Shaping a nanobody against ribonuclease VapC

The site on ribonuclease VapC from Chloroflexota posed a mixed chemical problem. Its helices presented methionine, leucine, valine and phenylalanine side chains close to charged residues, while its loops offered backbone groups able to form hydrogen bonds. A binder had to cover the nonpolar surface without crowding it, and to supply partners for any polar groups it shielded from water.

Target sequence: MNTCIVDTSFLVSLMNSGERHHAQCRKVAEEFSGRLLLPVTVLPEVAYLLDVRFGHAVMQAFVDAIGDHAWEIVQLEESDLARCADILAQYADNDLDFVDATIIAMAERLNVATVLTLDRRHFQVIRPLHTHHFTLLPA

Starting nanobody (VHH) sequence: QVQLVESGGGLVQAGGSLRLSCAASGFTSSNYFSYWYRQAPGKEREWVAAIILGDALIEYADSVKGRFTISRDNAKNTVYLQMNSLKPEDTAVYYCYVLSGGNYWGQGTQVTVSA

All structures and binding outcomes here were computed, not measured. Residues are numbered sequentially along each chain, without an antibody numbering scheme. Each round was compared with the parent sequence, meaning the best design up to that point.

1. The S29H variant, set against the parent sequence, was predicted to be an equivalent binder. In CDR1, serine had rested against target D68. Histidine also reached target H69 and A70 and hydrogen-bonded to the H69 backbone. Elsewhere, some contacts formed while binder Y37 lost its hydrogen bond to target E30, so gains and losses may have cancelled. Serine was retained.

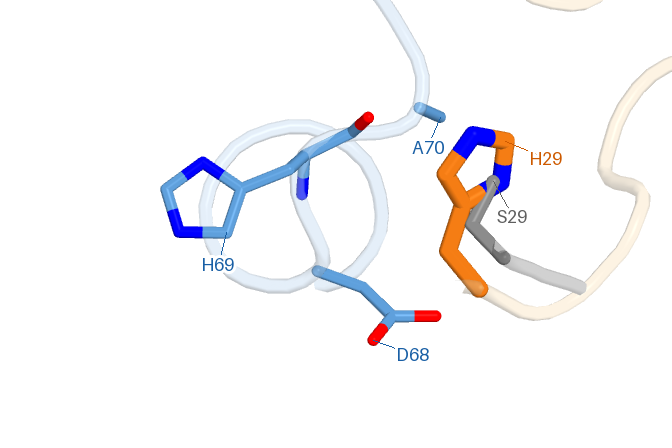
S29H beside target D68, H69 and A70, with the old side chain gray, the new one orange and target residues blue. Throughout, dashed lines are the polar contacts of just the one model drawn; the text counts only contacts that most of the models share.

2. The CDR2 changes I52K/A56L were predicted to weaken binding to the target. Binder I52 had lain against target M15, and binder A56 against target V58, but the variant could not be placed reliably. A charge beside methionine or extra bulk beside valine could have been responsible, and the paired changes left this unresolved. Neither was kept.

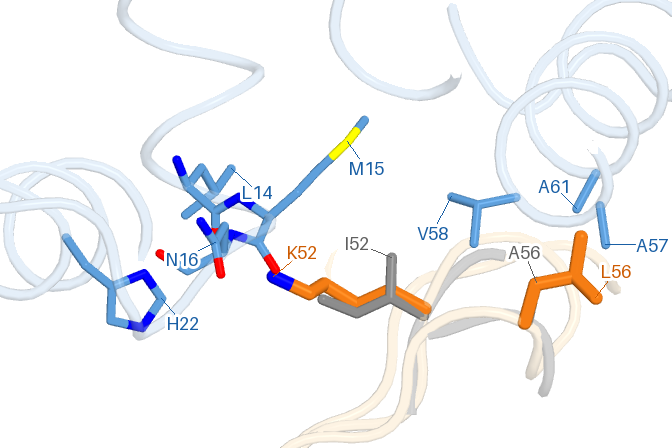
I52K/A56L laid onto the earlier design's pose, near target M15, N16, V58 and A61.

3. Once A56V/L99Y was introduced, the modelled interaction weakened. Binder A56 in CDR2 had contacted target V58, while binder L99 in CDR3 had only grazed target L14, A29 and L36. No dependable binding geometry emerged for the variant. Both changes added volume beside nonpolar residues, so crowding at either position was plausible. The parent sequence stood.

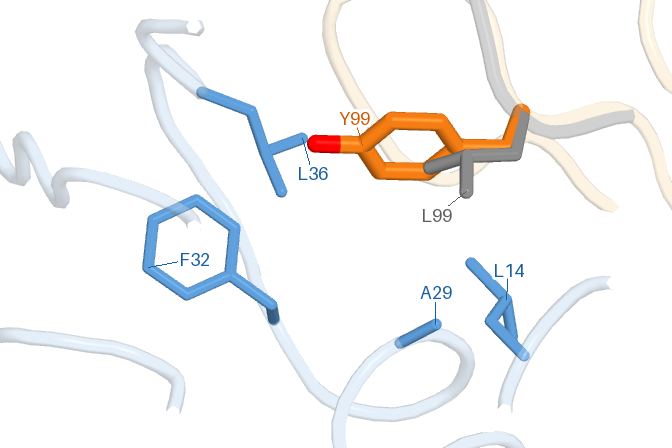
L99Y laid onto the earlier design's pose, near target L14, A29, F32 and L36.

4. Carrying Y32F/G101R, the binder improved in predicted binding. In CDR1, Y32 had contacted target A65, D68 and A70, whereas phenylalanine made no consistent contact. In CDR3, G101 had hardly reached the target. Arginine lay along target W71 and E72, hydrogen-bonded to the H69 and W71 backbones, and paired its own backbone with that of A70. These contacts suggested a benefit from arginine, although neither change was tested alone. Both were carried forward.

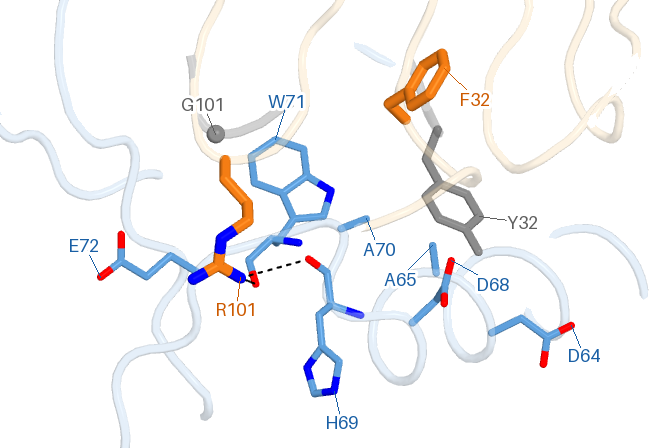
Y32F/G101R with target A65, D68, H69, A70, W71 and E72.

5. The A56V variant was computed to bind about as well as the parent sequence. Valine at this CDR2 position touched target V58, just as alanine had. There appeared to be room for a small branched side chain, but it found no new partner, and alanine stayed.

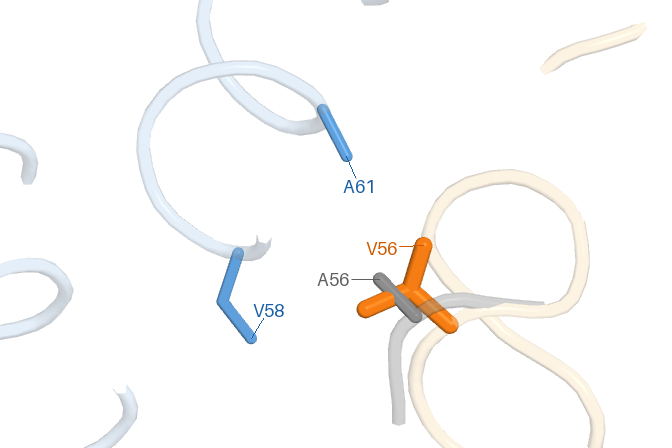
A56V beside target V58 and A61.

6. The CDR3 change N103I left predicted binding essentially as it was. Asparagine had hydrogen-bonded to the backbone of target A29, E30 and F32. Isoleucine instead nestled against target A29, F32 and L36, and its backbone bonded to that of target G34. Nonpolar contact and the new backbone pairing apparently compensated for the lost amide. The change was not adopted.

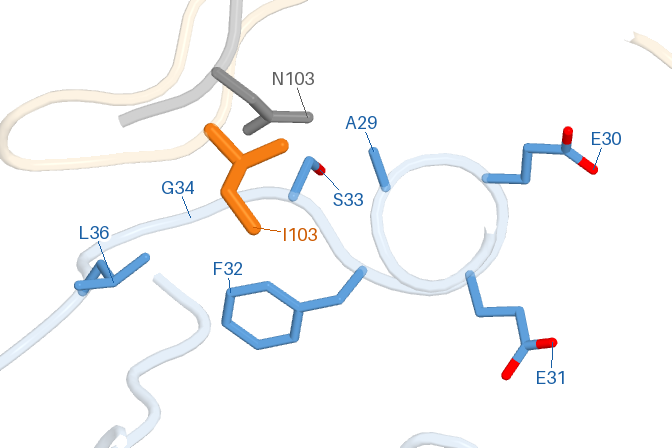
N103I with target A29, E30, F32, G34 and L36.

7. Once N103R was introduced, the predicted interaction weakened sharply. The variant had no trustworthy modelled position, so nothing could be seen replacing asparagine's bonds to the target backbone. Since isoleucine had been tolerated, loss of the amide alone was an unlikely cause. Arginine's length or charge more probably suited this spot poorly. Binder N103 remained.

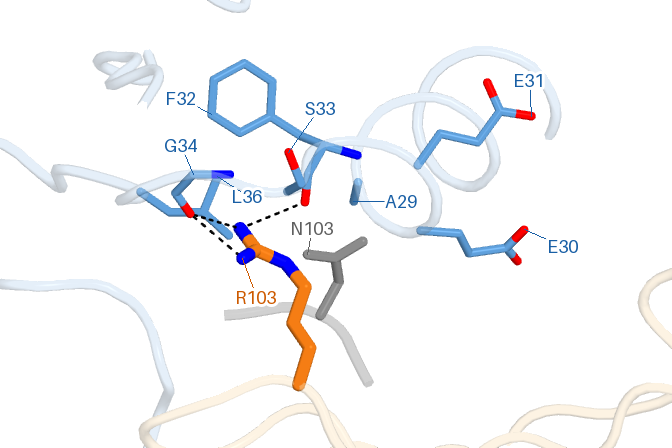
N103R with target A29, E30, F32, G34 and L36.

8. Carrying L57Y, the binder was greatly impaired in predicted binding. This CDR2 leucine had sat against target F54 and V58, and with tyrosine the arrangement of the complex became uncertain. A larger, rigid ring ending in a hydroxyl may have fitted badly on this nonpolar helical surface. The change was discarded.

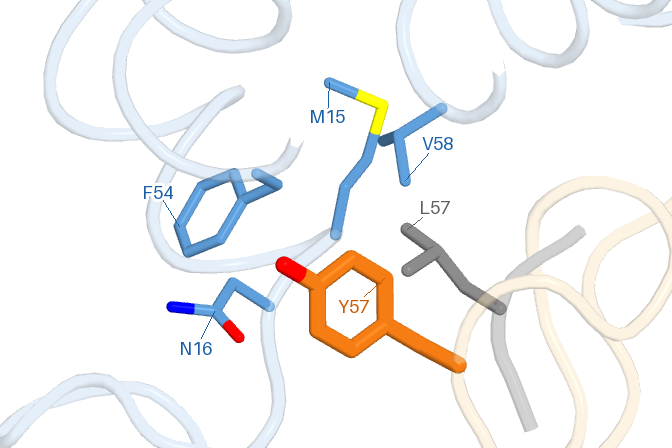
L57Y near target M15, N16, F54 and V58.

9. The R101W variant, set against the parent sequence, was an equivalent binder in the model. Tryptophan lost arginine's hydrogen bonds to the target H69 and W71 backbones but still lay along W71 and E72. Its backbone paired with target L36 as well as A70. Positive charge therefore seemed dispensable at this CDR3 position, given another large side chain. Arginine was retained.

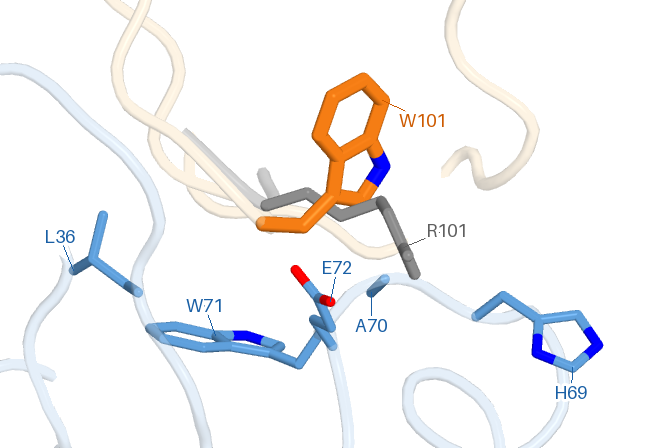
R101W with target L36, H69, A70, W71 and E72.

10. The CDR2 change L57I was predicted to strengthen binding. Isoleucine met the same target residues as leucine, F54 and V58, so the contacts did not explain the gain. Taken with the tyrosine result, it suggested a surface sensitive to shape, where branching nearer the backbone gave a better fit at the same volume. I57 entered the parent sequence.

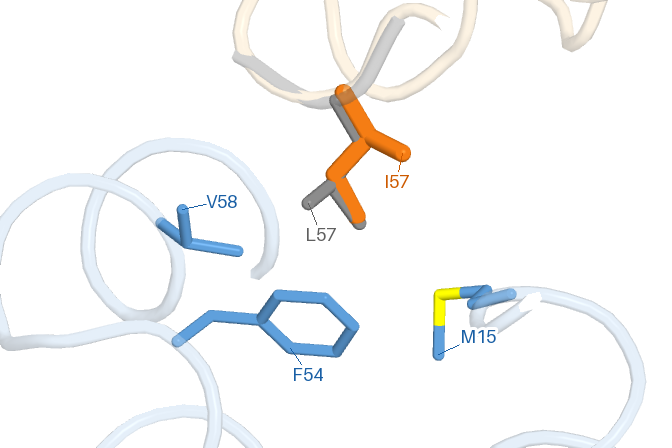
L57I near target M15, F54 and V58.

11. Once S29I/N31A was introduced, the modelled interaction persisted at about the same strength. In CDR1, S29 had hydrogen-bonded to target D68 and touched target A70, while N31 had contacted target A65. Neither replacement held a lasting contact. However, binder F32 now settled against target F62, A65 and I66, perhaps offsetting the lost polar interactions. Neither change was kept.

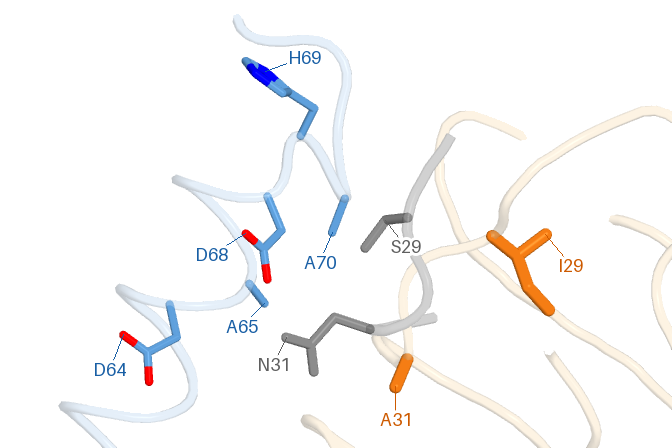
S29I/N31A near target A65, D68 and A70.

12. Carrying L99Y, the binder was severely impaired in predicted binding. By now this CDR3 leucine rested against target L36 and W71, and the tyrosine variant could not be positioned with confidence. The ring may have been too bulky, or its hydroxyl left without a partner. With A56V neutral alone, L99Y also became the likelier cause of the loss in round 3, although the parent sequence differed. Leucine stayed.

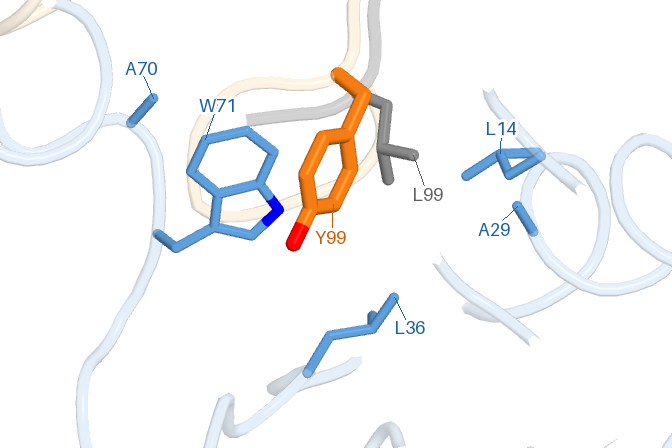
L99Y among target L14, A29, L36, A70 and W71.

13. The L53W variant was predicted to be a far weaker binder than the parent sequence. Leucine in CDR2 had fitted against target M15, A61 and F62, and no reliable complex was obtained with tryptophan. Both side chains are hydrophobic, so the indole's size and shape were the probable difficulty. L53 was retained.

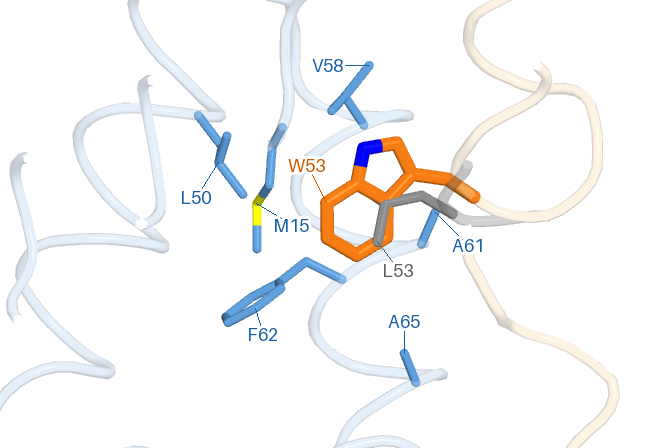
L53W among target M15, L50, V58, A61 and F62.

14. The CDR1 change S30F strengthened computed binding to the target. Serine's backbone had hydrogen-bonded to target D68, whereas phenylalanine showed no persistent contact in this model. The contacts thus offered no explanation, and an effect on loop conformation was only a possibility. The change was carried forward.

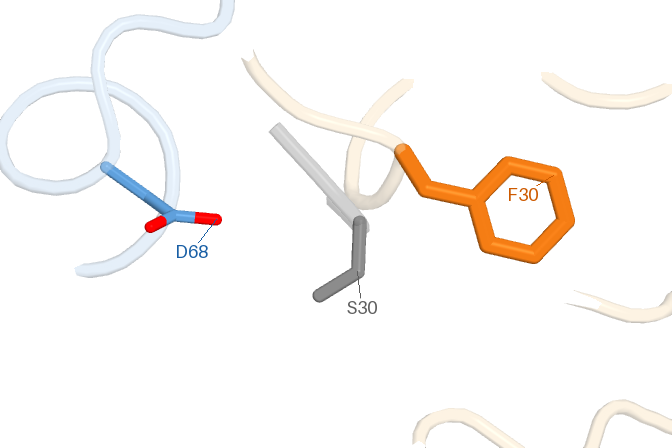
S30F beside target D68.

15. Once S100G was introduced, the predicted interaction strengthened. This CDR3 serine had hydrogen-bonded to the target A70 backbone, while glycine only skimmed target L36, A70 and W71. Binder N103 also lost its bond to the target E30 backbone. A gain despite these losses suggested that glycine's small size or backbone freedom let the loop sit more comfortably. G100 joined the parent sequence.

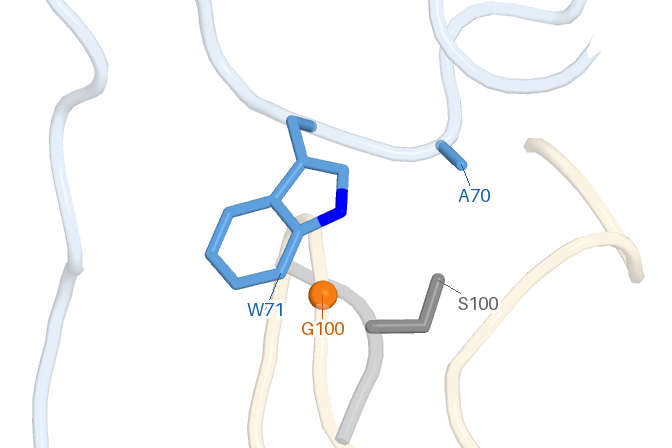
S100G beside target A70 and W71.

16. Carrying G100A, the binder was impaired in modelled binding. Alanine kept only a faint contact with target A70. Binder F32 gained contacts, but binder S29 and N31 each lost an interaction with target D68. Glycine had now outperformed both serine and alanine, supporting the inference that even a small side chain hindered CDR3 here. Glycine stayed.

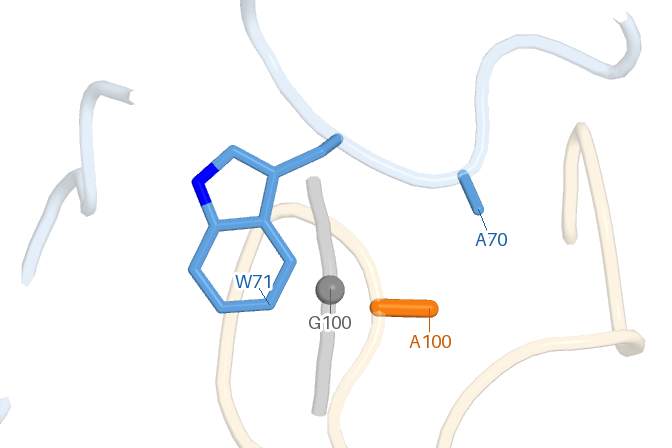
G100A beside target A70 and W71.

17. The I52D/Y97H variant was predicted to be a much weaker binder. In CDR2, aspartate scarcely reached target M15, which isoleucine had covered. In CDR3, histidine lost tyrosine's hydrogen bond to the target A29 backbone and most of its contact with target E30. New contacts elsewhere, including a salt bridge from binder R45 to target E30, did not compensate. Charge beside methionine was a plausible cost, as in round 2, but was not isolated. Both changes were dropped.

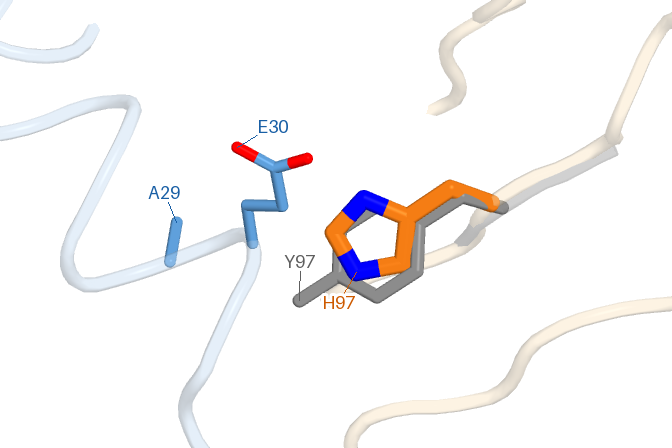
Y97H beside target A29 and E30.

18. The CDR1 and CDR3 changes N31F/Y97N were predicted to strengthen binding. Binder N31 had contacted target A65 and D68, and binder Y97 had engaged target A29 and E30, yet neither replacement made a stable contact. Binder S29 and L53 also lost contacts, while binder F32 came to lie against target L11, M15 and F62. The gain may have come from this hydrophobic rearrangement, which could not be assigned to either change alone. Both were kept.

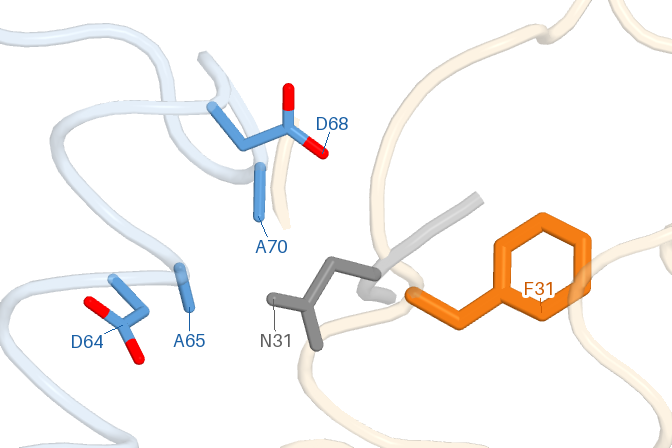
N31F near target D64, A65, D68 and A70.

The best design overall carried S30F/N31F/Y32F/L57I/Y97N/S100G/G101R. It was predicted to bind far better than the starting nanobody, and its interface was modelled with confidence.

Final sequence: QVQLVESGGGLVQAGGSLRLSCAASGFTSFFFFSYWYRQAPGKEREWVAAIILGDAIIEYADSVKGRFTISRDNAKNTVYLQMNSLKPEDTAVYYCNVLGRGNYWGQGTQVTVSA

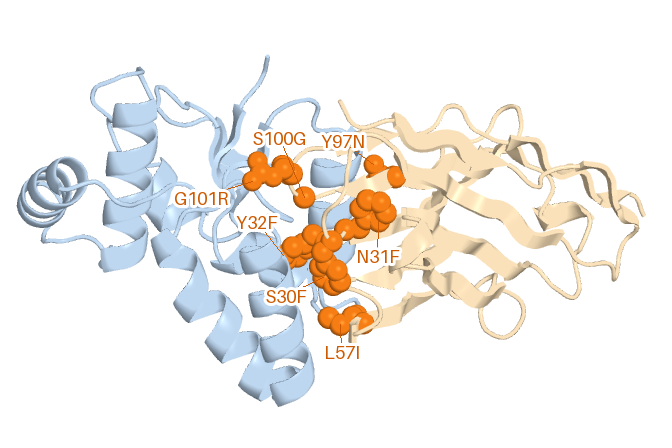
The whole final complex, with the target pale blue, the binder pale orange and side chains that differ from the start as orange spheres.

The predictions favored a closely fitted hydrophobic center. In the final model, aromatic binder residues F32 and F33 covered target L11, M15 and W71, and binder F30 now lay against target A65, D68 and A70. Aliphatic side chains served the neighboring surface: binder I52 met target M15, binder L53 met target A61 and F62, binder I57 met target F54 and V58, and binder L99 met target L36. Alanine or valine suited binder position 56.

Around this center, the favored design made many of its hydrogen bonds to the target backbone, through binder S29, E59, R101 and N103, while binder R45 formed a salt bridge with target E30. Some of these polar side chains were replaceable, since tryptophan served as well at binder position 101 and isoleucine at 103. Glycine was preferred at binder position 100.

The predictions argued most clearly against large aromatic rings at binder positions 53, 57 and 99, arginine at 103 and even a small side chain at 100. Charge at binder position 52 also looked best avoided, though that evidence came only from paired changes.